The target is an EthD domain-containing protein.

Target sequence: MMKMVDLLVRKDGMTHEEFEEYWLEEHSELAKELPGLRKYVTSVSKDPEKAGYDGVLELYFDSTADMKAAFDSEKGTEVMADAAEFIDTEQGPTLILDETVQLDDLD

Starting minibinder sequence: RSPVEVLLAFFSGTGSAEEAARVLAGLLNEGREALRSAMREAMRAGMTRRDFQVVFMYLRRFGDFVRITDEQRRMFRDVLDELTQ

Backbone model:
Amino acid sequence: MMKMVDLLVRKDGMTHEEFEEYWLEEHSELAKELPGLRKYVTSVSKDPEKAGYDGVLELYFDSTADMKAAFDSEKGTEVMADAAEFIDTEQGPTLILDETVQLDDLD
Amino acid sequence: RSPVEVLLAFFSGTGSAEEAARVLAGLLNEGREALRSAMREAMRAGMTRRDFQVVFMYLRRFGDFVRITDEQRRMFRDVLDELTQ
Repeated sequence: MMKMVDLLVRKDGMTHEEFEEYWLEEHSELAKELPGLRKYVTSVSKDPEKAGYDGVLELYFDSTADMKAAFDSEKGTEVMADAAEFIDTEQGPTLILDETVQLDDLD
Repeated sequence: RSPVEVLLAFFSGTGSAEEAARVLAGLLNEGREALRSAMREAMRAGMTRRDFQVVFMYLRRFGDFVRITDEQRRMFRDVLDELTQ
């Protein structure tokens, strides 16, 4: 399973709490509609000042091609435009990864 | 098609963000004057600060044809601020 991981910095003028609220309550509803999206995980930093990031985004797709098609779609453009409401668009590394689960004892 | 035409195609919904990002990367490589001129023309035609932020975010995330340097990031921000503030 492939995934995109993005380390997020909040938009200038926004508090960490406002970033969390917008992401979890506004943006996530739109982002869930990305075509081909298989899993969506939002992780909010417990200490953004120490970490240097406000959150970590994880998006799962069947392939890199599916991921690029999703972000090239009309919905993908809407999601990216909405992201600019709460994240710093110039910051945060993006990683495109193959995930291997080594242990899963959560269920 | 010219850089401005590609940017406006993205803005109008008739072109892809990937093509717009490729054009933006090319402008960053040409330098500050080329970037400023193209962005000014595109903004006069209706592109906003938000539209360029979206294109830059696409470039940063999915621009596997080029790696954006810190100097290019600062140049983009400086020109965007100049034209919108």

All structures and binding outcomes here are computed, not measured.

True or false: Met57Val+Phe62Arg would cost the binder some binding. Met57 rests against target Met80, Ala83, Ile87 and Thr89, and Phe62 against target Met4, Met67 and Phe71.

Prediction: True, binding is lost. The mutant cannot be placed reliably. Shortening one nonpolar side chain and charging another probably suits this largely hydrophobic surface poorly.

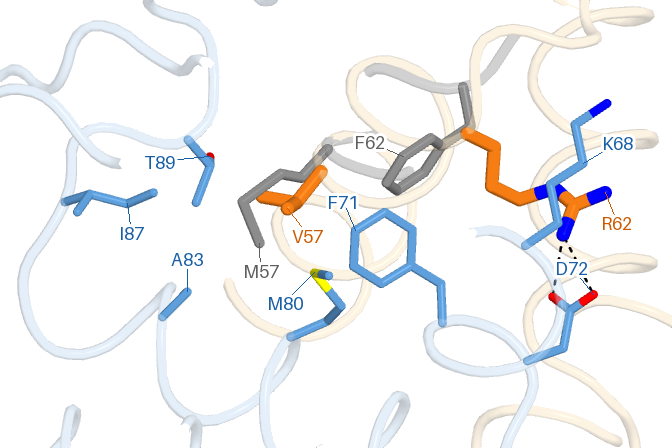
Met57Val+Phe62Arg near target Phe71 and Met80, with old side chains gray, new ones orange and target residues blue. Here and below, any dashes link polar atoms that lie close in one sampled model; the text counts only contacts that most of the models share.

Is Arg60Tyr+Arg73Tyr an upgrade over the starting design? Arg60 hydrogen-bonds to the target backbone at Thr89, Gln91 and Gly92, and Arg73 does so at Glu90.

Prediction: No, it's a large downgrade. No dependable binding mode emerges. Tyrosines may be unable to replace arginine's bonds to this loop.

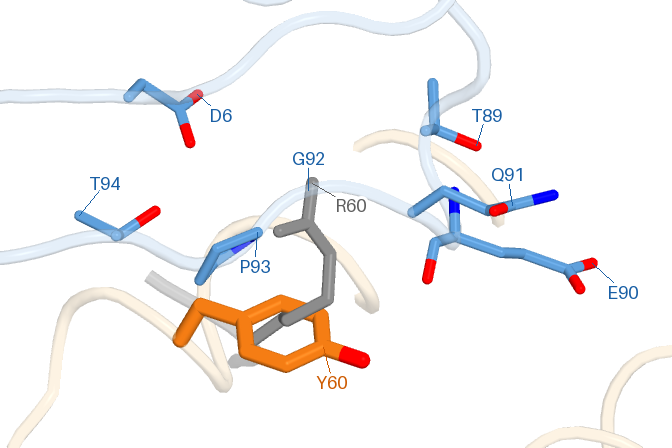
Arg60Tyr, overlaid on the earlier pose, beside target Thr89, Gln91 and Gly92.

Is binding enhanced by Glu18Asn? On the binder's second helix, Glu18 lies near target Asp72, another negative charge.

Prediction: Yes, enhanced. Asn18 touches and hydrogen-bonds to target Asp72, apparently turning repulsion into attraction. This mutant becomes the incumbent, the best design so far and the base for further substitutions.

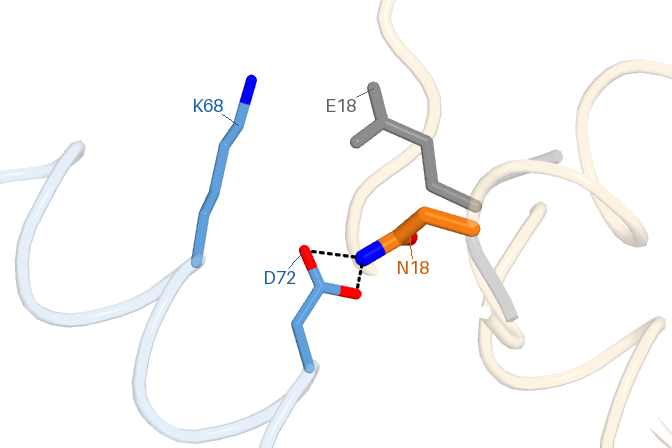
Glu18Asn beside target Lys68 and Asp72.

True or false: Arg50Pro+Phe56His would weaken binding. On the binder's fourth helix, Arg50 forms a salt bridge with target Glu85, near Lys11, while Phe56 leans on target Glu90.

Prediction: True, much binding is lost. His56 still meets target Glu90, but Pro50 has no lasting contact. Proline removes the charge pair and may distort the helix.

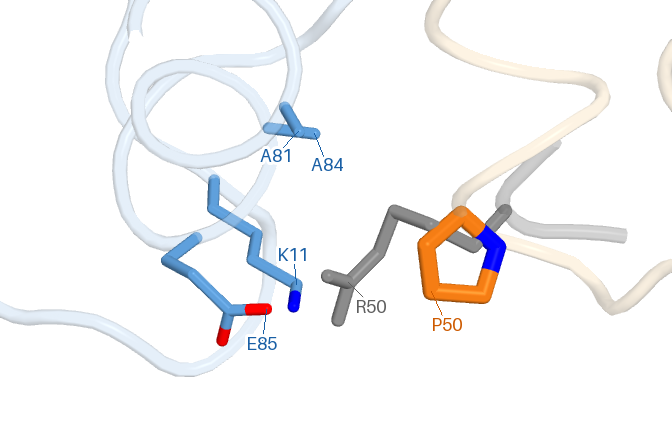
Arg50Pro near target Lys11 and Glu85.

Is Val54Tyr+Arg60Tyr an upgrade over the incumbent? Val54 touches target Ala81. Arg60 now pairs with target Asp6 and hydrogen-bonds to Thr94 and the backbone of Thr89 and Gln91.

Prediction: No, it's a steep downgrade. The binder's placement is uncertain, though crowding at position 54 and loss of arginine's polar network are plausible causes.

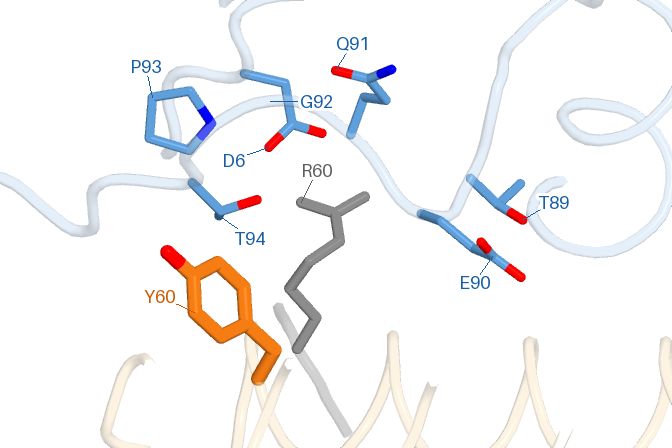
Arg60Tyr near target Asp6, Thr89 and Thr94.

Is binding enhanced by Asn18Asp+Phe62Gln? Asn18 bonds to target Asp72, while Phe62 nestles among target Met4, Met67, Phe71 and Met80.

Prediction: No, greatly diminished. Asp18 only grazes target Lys68, and Gln62 finds no stable partner. Restored repulsion and an abandoned hydrophobic patch could both contribute.

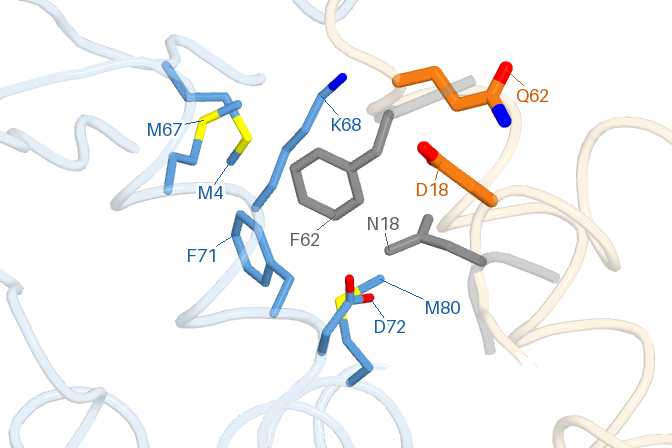
Asn18Asp+Phe62Gln with target Met67, Phe71 and Asp72.

True or false: Arg60Phe+Arg61Pro would cost some binding. Both arginines form salt bridges with target Asp6, and Arg61 also lies against target Met80 and Thr94.

Prediction: True, and the loss is large. The complex has no trustworthy arrangement. Neither replacement can pair with an acid, and proline probably disrupts the fourth helix.

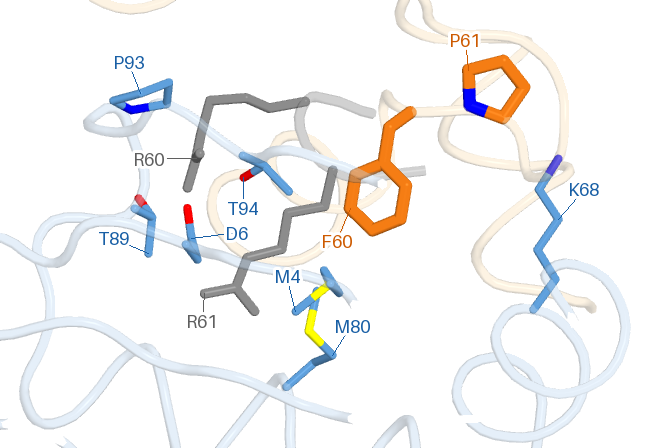
Arg60Phe+Arg61Pro, overlaid on the earlier pose, near target Asp6, Met80 and Thr94.

Is Asn18Asp+Arg60Ala an upgrade? Asn18 engages target Asp72, while Arg60 links target Asp6, Thr94 and the loop around Gln91.

Prediction: No, it's a downgrade. Asp18 merely brushes target Lys68 and Asp72, and Ala60 makes no consistent contact. Losing polar bonds at both sites is the likely cost.

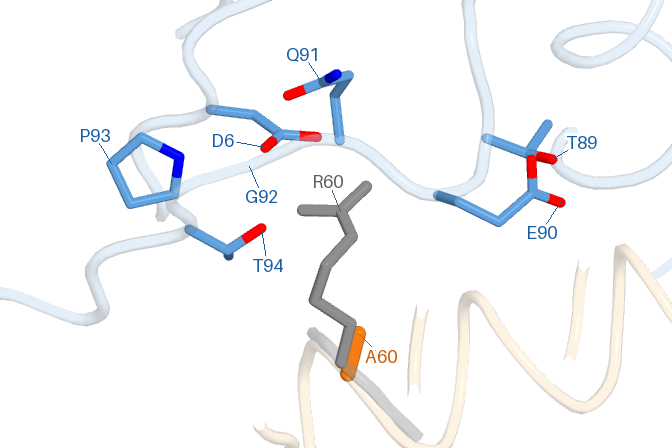
Arg60Ala near target Asp6, Gln91 and Thr94.

Is binding enhanced by Arg50Glu+Met57Gln? Arg50 pairs with target Glu85, and Met57 contacts target Met80 and Thr89.

Prediction: No, diminished. Gln57 keeps both neighbors and adds a hydrogen bond to the backbone of target Met80. Glu50 touches target Ala81 but faces Glu85, so repulsion may outweigh the new bond.

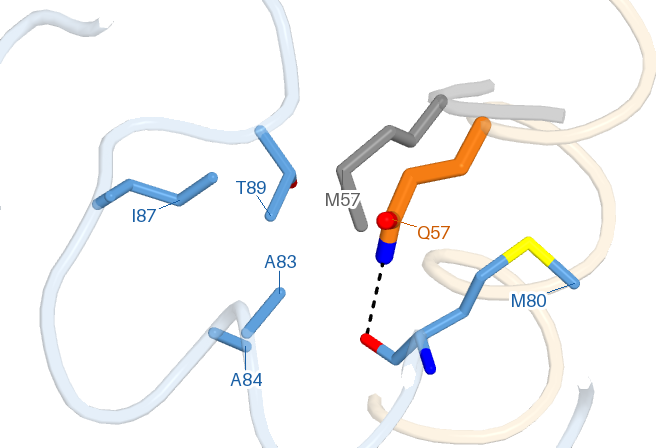
Met57Gln beside target Met80 and Thr89.

True or false: Arg60Lys alone would weaken binding. Arg60 reaches target Asp6, Thr94 and the backbone of Thr89 and Gln91.

Prediction: True, binding is lost. Lys60 retains only the bond to target Gln91. The charge is unchanged, but lysine's amine apparently cannot span the same partners as arginine's broad guanidinium group.

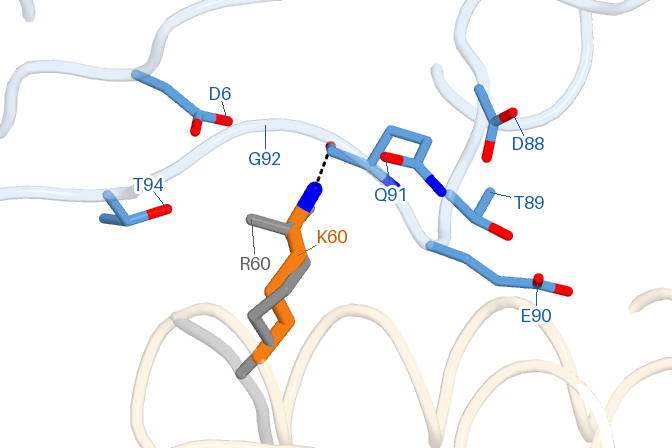
Arg60Lys near target Asp6, Gln91 and Thr94.

Is Phe56Leu+Tyr58Glu an upgrade over the incumbent? Phe56 touches target Glu90. Tyr58 sits against target Phe71 and Met80 and hydrogen-bonds to the backbone of Phe71 and Gly76.

Prediction: No, it's a major downgrade. The mutant has no convincing docked position. Putting a carboxylate against nonpolar side chains is probably costly.

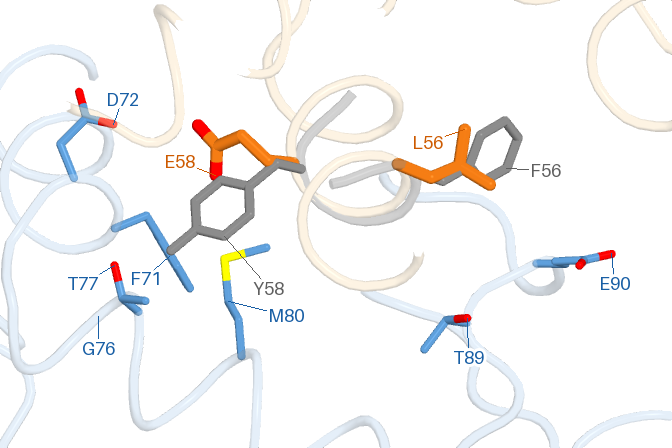
Phe56Leu+Tyr58Glu with target Phe71, Met80 and Glu90.

Is binding enhanced by Arg50Ile+Arg77Met? Arg50 forms a salt bridge with target Glu85, and Arg77, on the binder's fifth helix, forms one with target Glu90.

Prediction: No, sharply diminished. Ile50 touches target Ala81 and Met77 touches target Glu90, but nonpolar contact seems a poor exchange for the charge pairs.

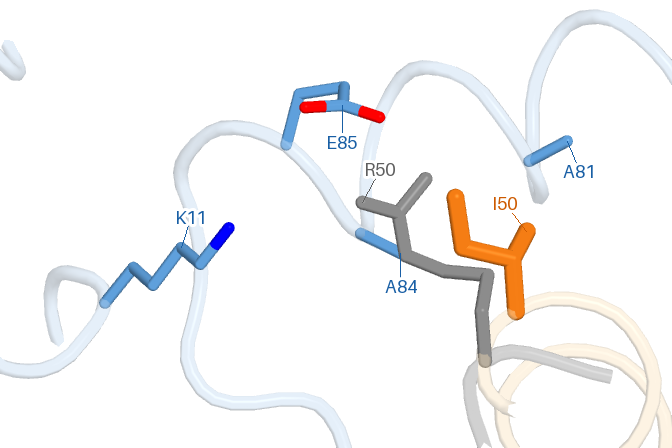
Arg50Ile near target Ala81 and Glu85.

True or false: Phe56Val+Phe62Met would cost some binding. Phe56 meets target Glu90, while Phe62 covers target Met4, Met67, Phe71 and Met80.

Prediction: True, binding is lost. Val56 scarcely reaches target Thr89 and Glu90, and Met62 settles against target Lys68 and Phe71. The aromatic rings probably cover these surfaces better.

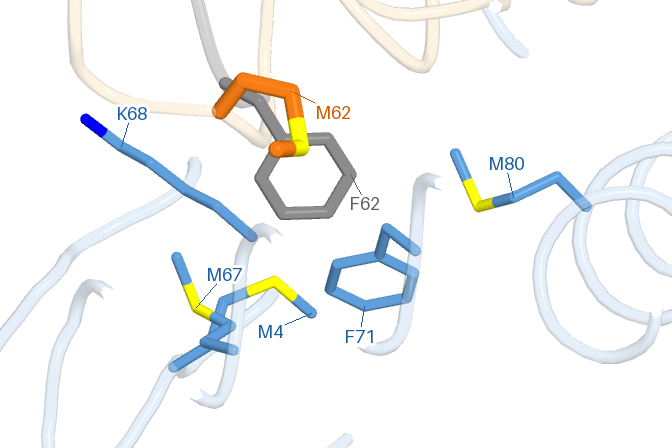
Phe62Met among target Met67, Lys68 and Phe71.

Is Asn18Gly+Phe56Leu an upgrade? Asn18 hydrogen-bonds to target Asp72, and Phe56 rests on target Glu90.

Prediction: No, it's a downgrade. Gly18 bonds to target Asp72 through its backbone, and Leu56 still touches target Glu90, so local contacts explain little. Elsewhere, binder Tyr58 loses its hydrogen bonds and Arg60 its salt bridge, which may matter.

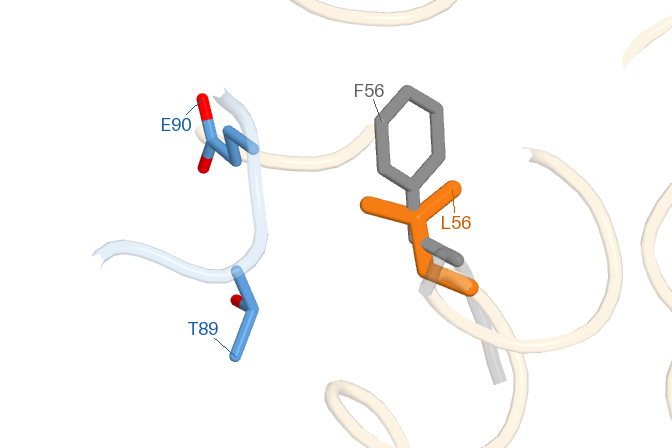
Phe56Leu beside target Thr89 and Glu90.

Is binding enhanced by Asn18Ser+Arg73Glu? Asn18 bonds to target Asp72, whereas Arg73 only skims target Glu90 in the incumbent.

Prediction: No, heavily diminished. Without a reliable placement the cause is unclear, but binder Glu73 could repel target Glu90.

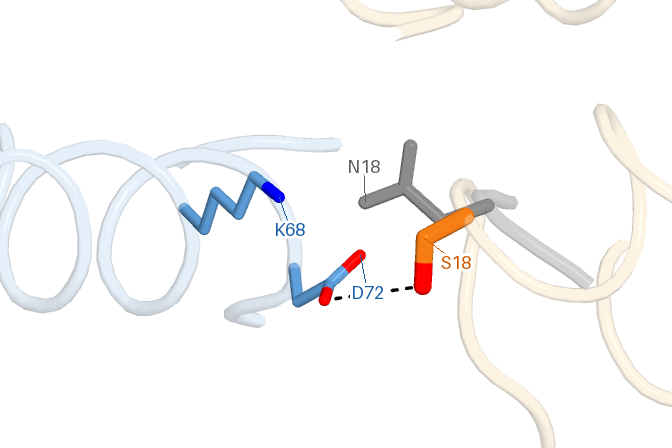
Asn18Ser near target Lys68 and Asp72.

True or false: Tyr58Phe+Arg60Lys would weaken binding. Tyr58 contacts target Phe71 and Met80 and bonds to the backbone of Phe71 and Gly76. Arg60 holds target Asp6, Thr94 and the loop around Gln91.

Prediction: False; it gains binding and becomes the incumbent. Phe58 fits against target Lys68, Phe71, Asp72 and Met80, while Lys60 bonds to the target backbone at Thr89, Gln91 and Gly92. Since Arg60Lys alone fares worse, the gain points to Tyr58Phe, at least alongside lysine. The ring may seat better without its hydroxyl.

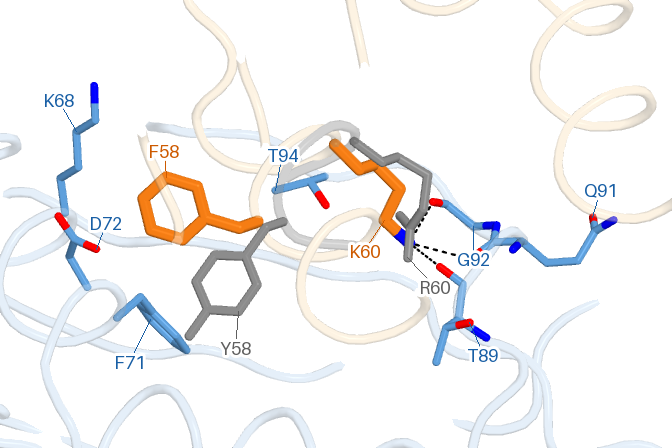
Tyr58Phe+Arg60Lys with target Phe71, Asp72 and Gln91.

Is Ala17Val+Phe65Asp an upgrade over this incumbent? The backbone of binder Ala17 hydrogen-bonds to target Asp72. Phe65, in a binder loop, has no persistent target contact.

Prediction: Yes, it's an upgrade, and both substitutions are kept. Val17 preserves the bond and also presses against target Asp72, while Asp65 likewise lacks a steady partner. The extra packing may help, but the two effects cannot be separated.

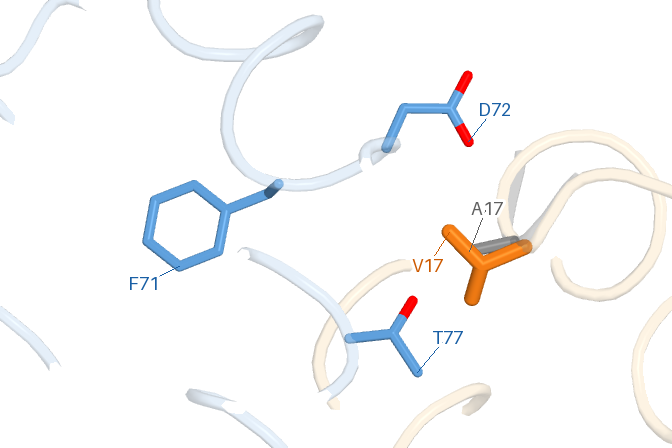
Ala17Val near target Phe71, Asp72 and Thr77.

The best design overall carries Ala17Val+Glu18Asn+Tyr58Phe+Arg60Lys+Phe65Asp. It is predicted to bind far better than the start, with a confidently modelled interface.

Final sequence: RSPVEVLLAFFSGTGSVNEAARVLAGLLNEGREALRSAMREAMRAGMTRRDFQVVFMFLKRFGDDVRITDEQRRMFRDVLDELTQ

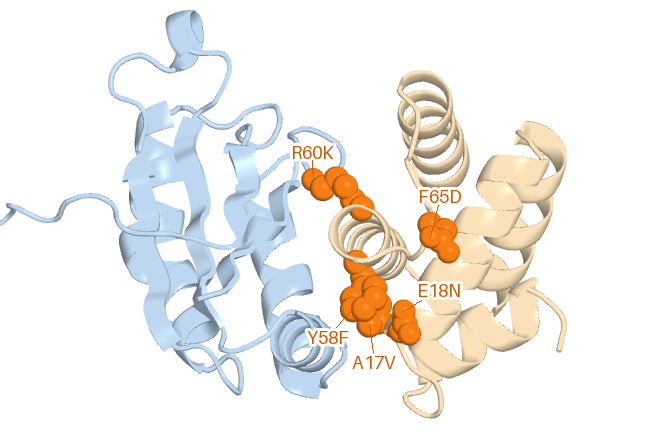
The final complex, with the target pale blue, the binder pale orange and the substituted side chains as orange spheres.

The predictions favor a binder whose fourth helix lays nonpolar side chains across target Met67, Phe71, Met80 and Ala81: valine at 54, methionine at 57 and phenylalanine at 58 and 62. Binder Phe56 adds a ring against target Glu90.

Around that core, they favor positive charges: binder Arg50 for target Glu85, Arg61 for target Asp6, and Arg73 and Arg77 for the target's acidic loop around Glu90. Binder position 60 suits a basic hydrogen-bond donor, with lysine coming out ahead only alongside Phe58. Near target Asp72, the preferred binder residues are neutral Asn18 and possibly Val17.

The predictions argue against acids facing the target's acids, polar or charged groups in the hydrophobic core, aromatic rings at binder position 60 and prolines in the fourth helix. Most of these warnings come from paired substitutions, so the blame on any single residue remains an inference.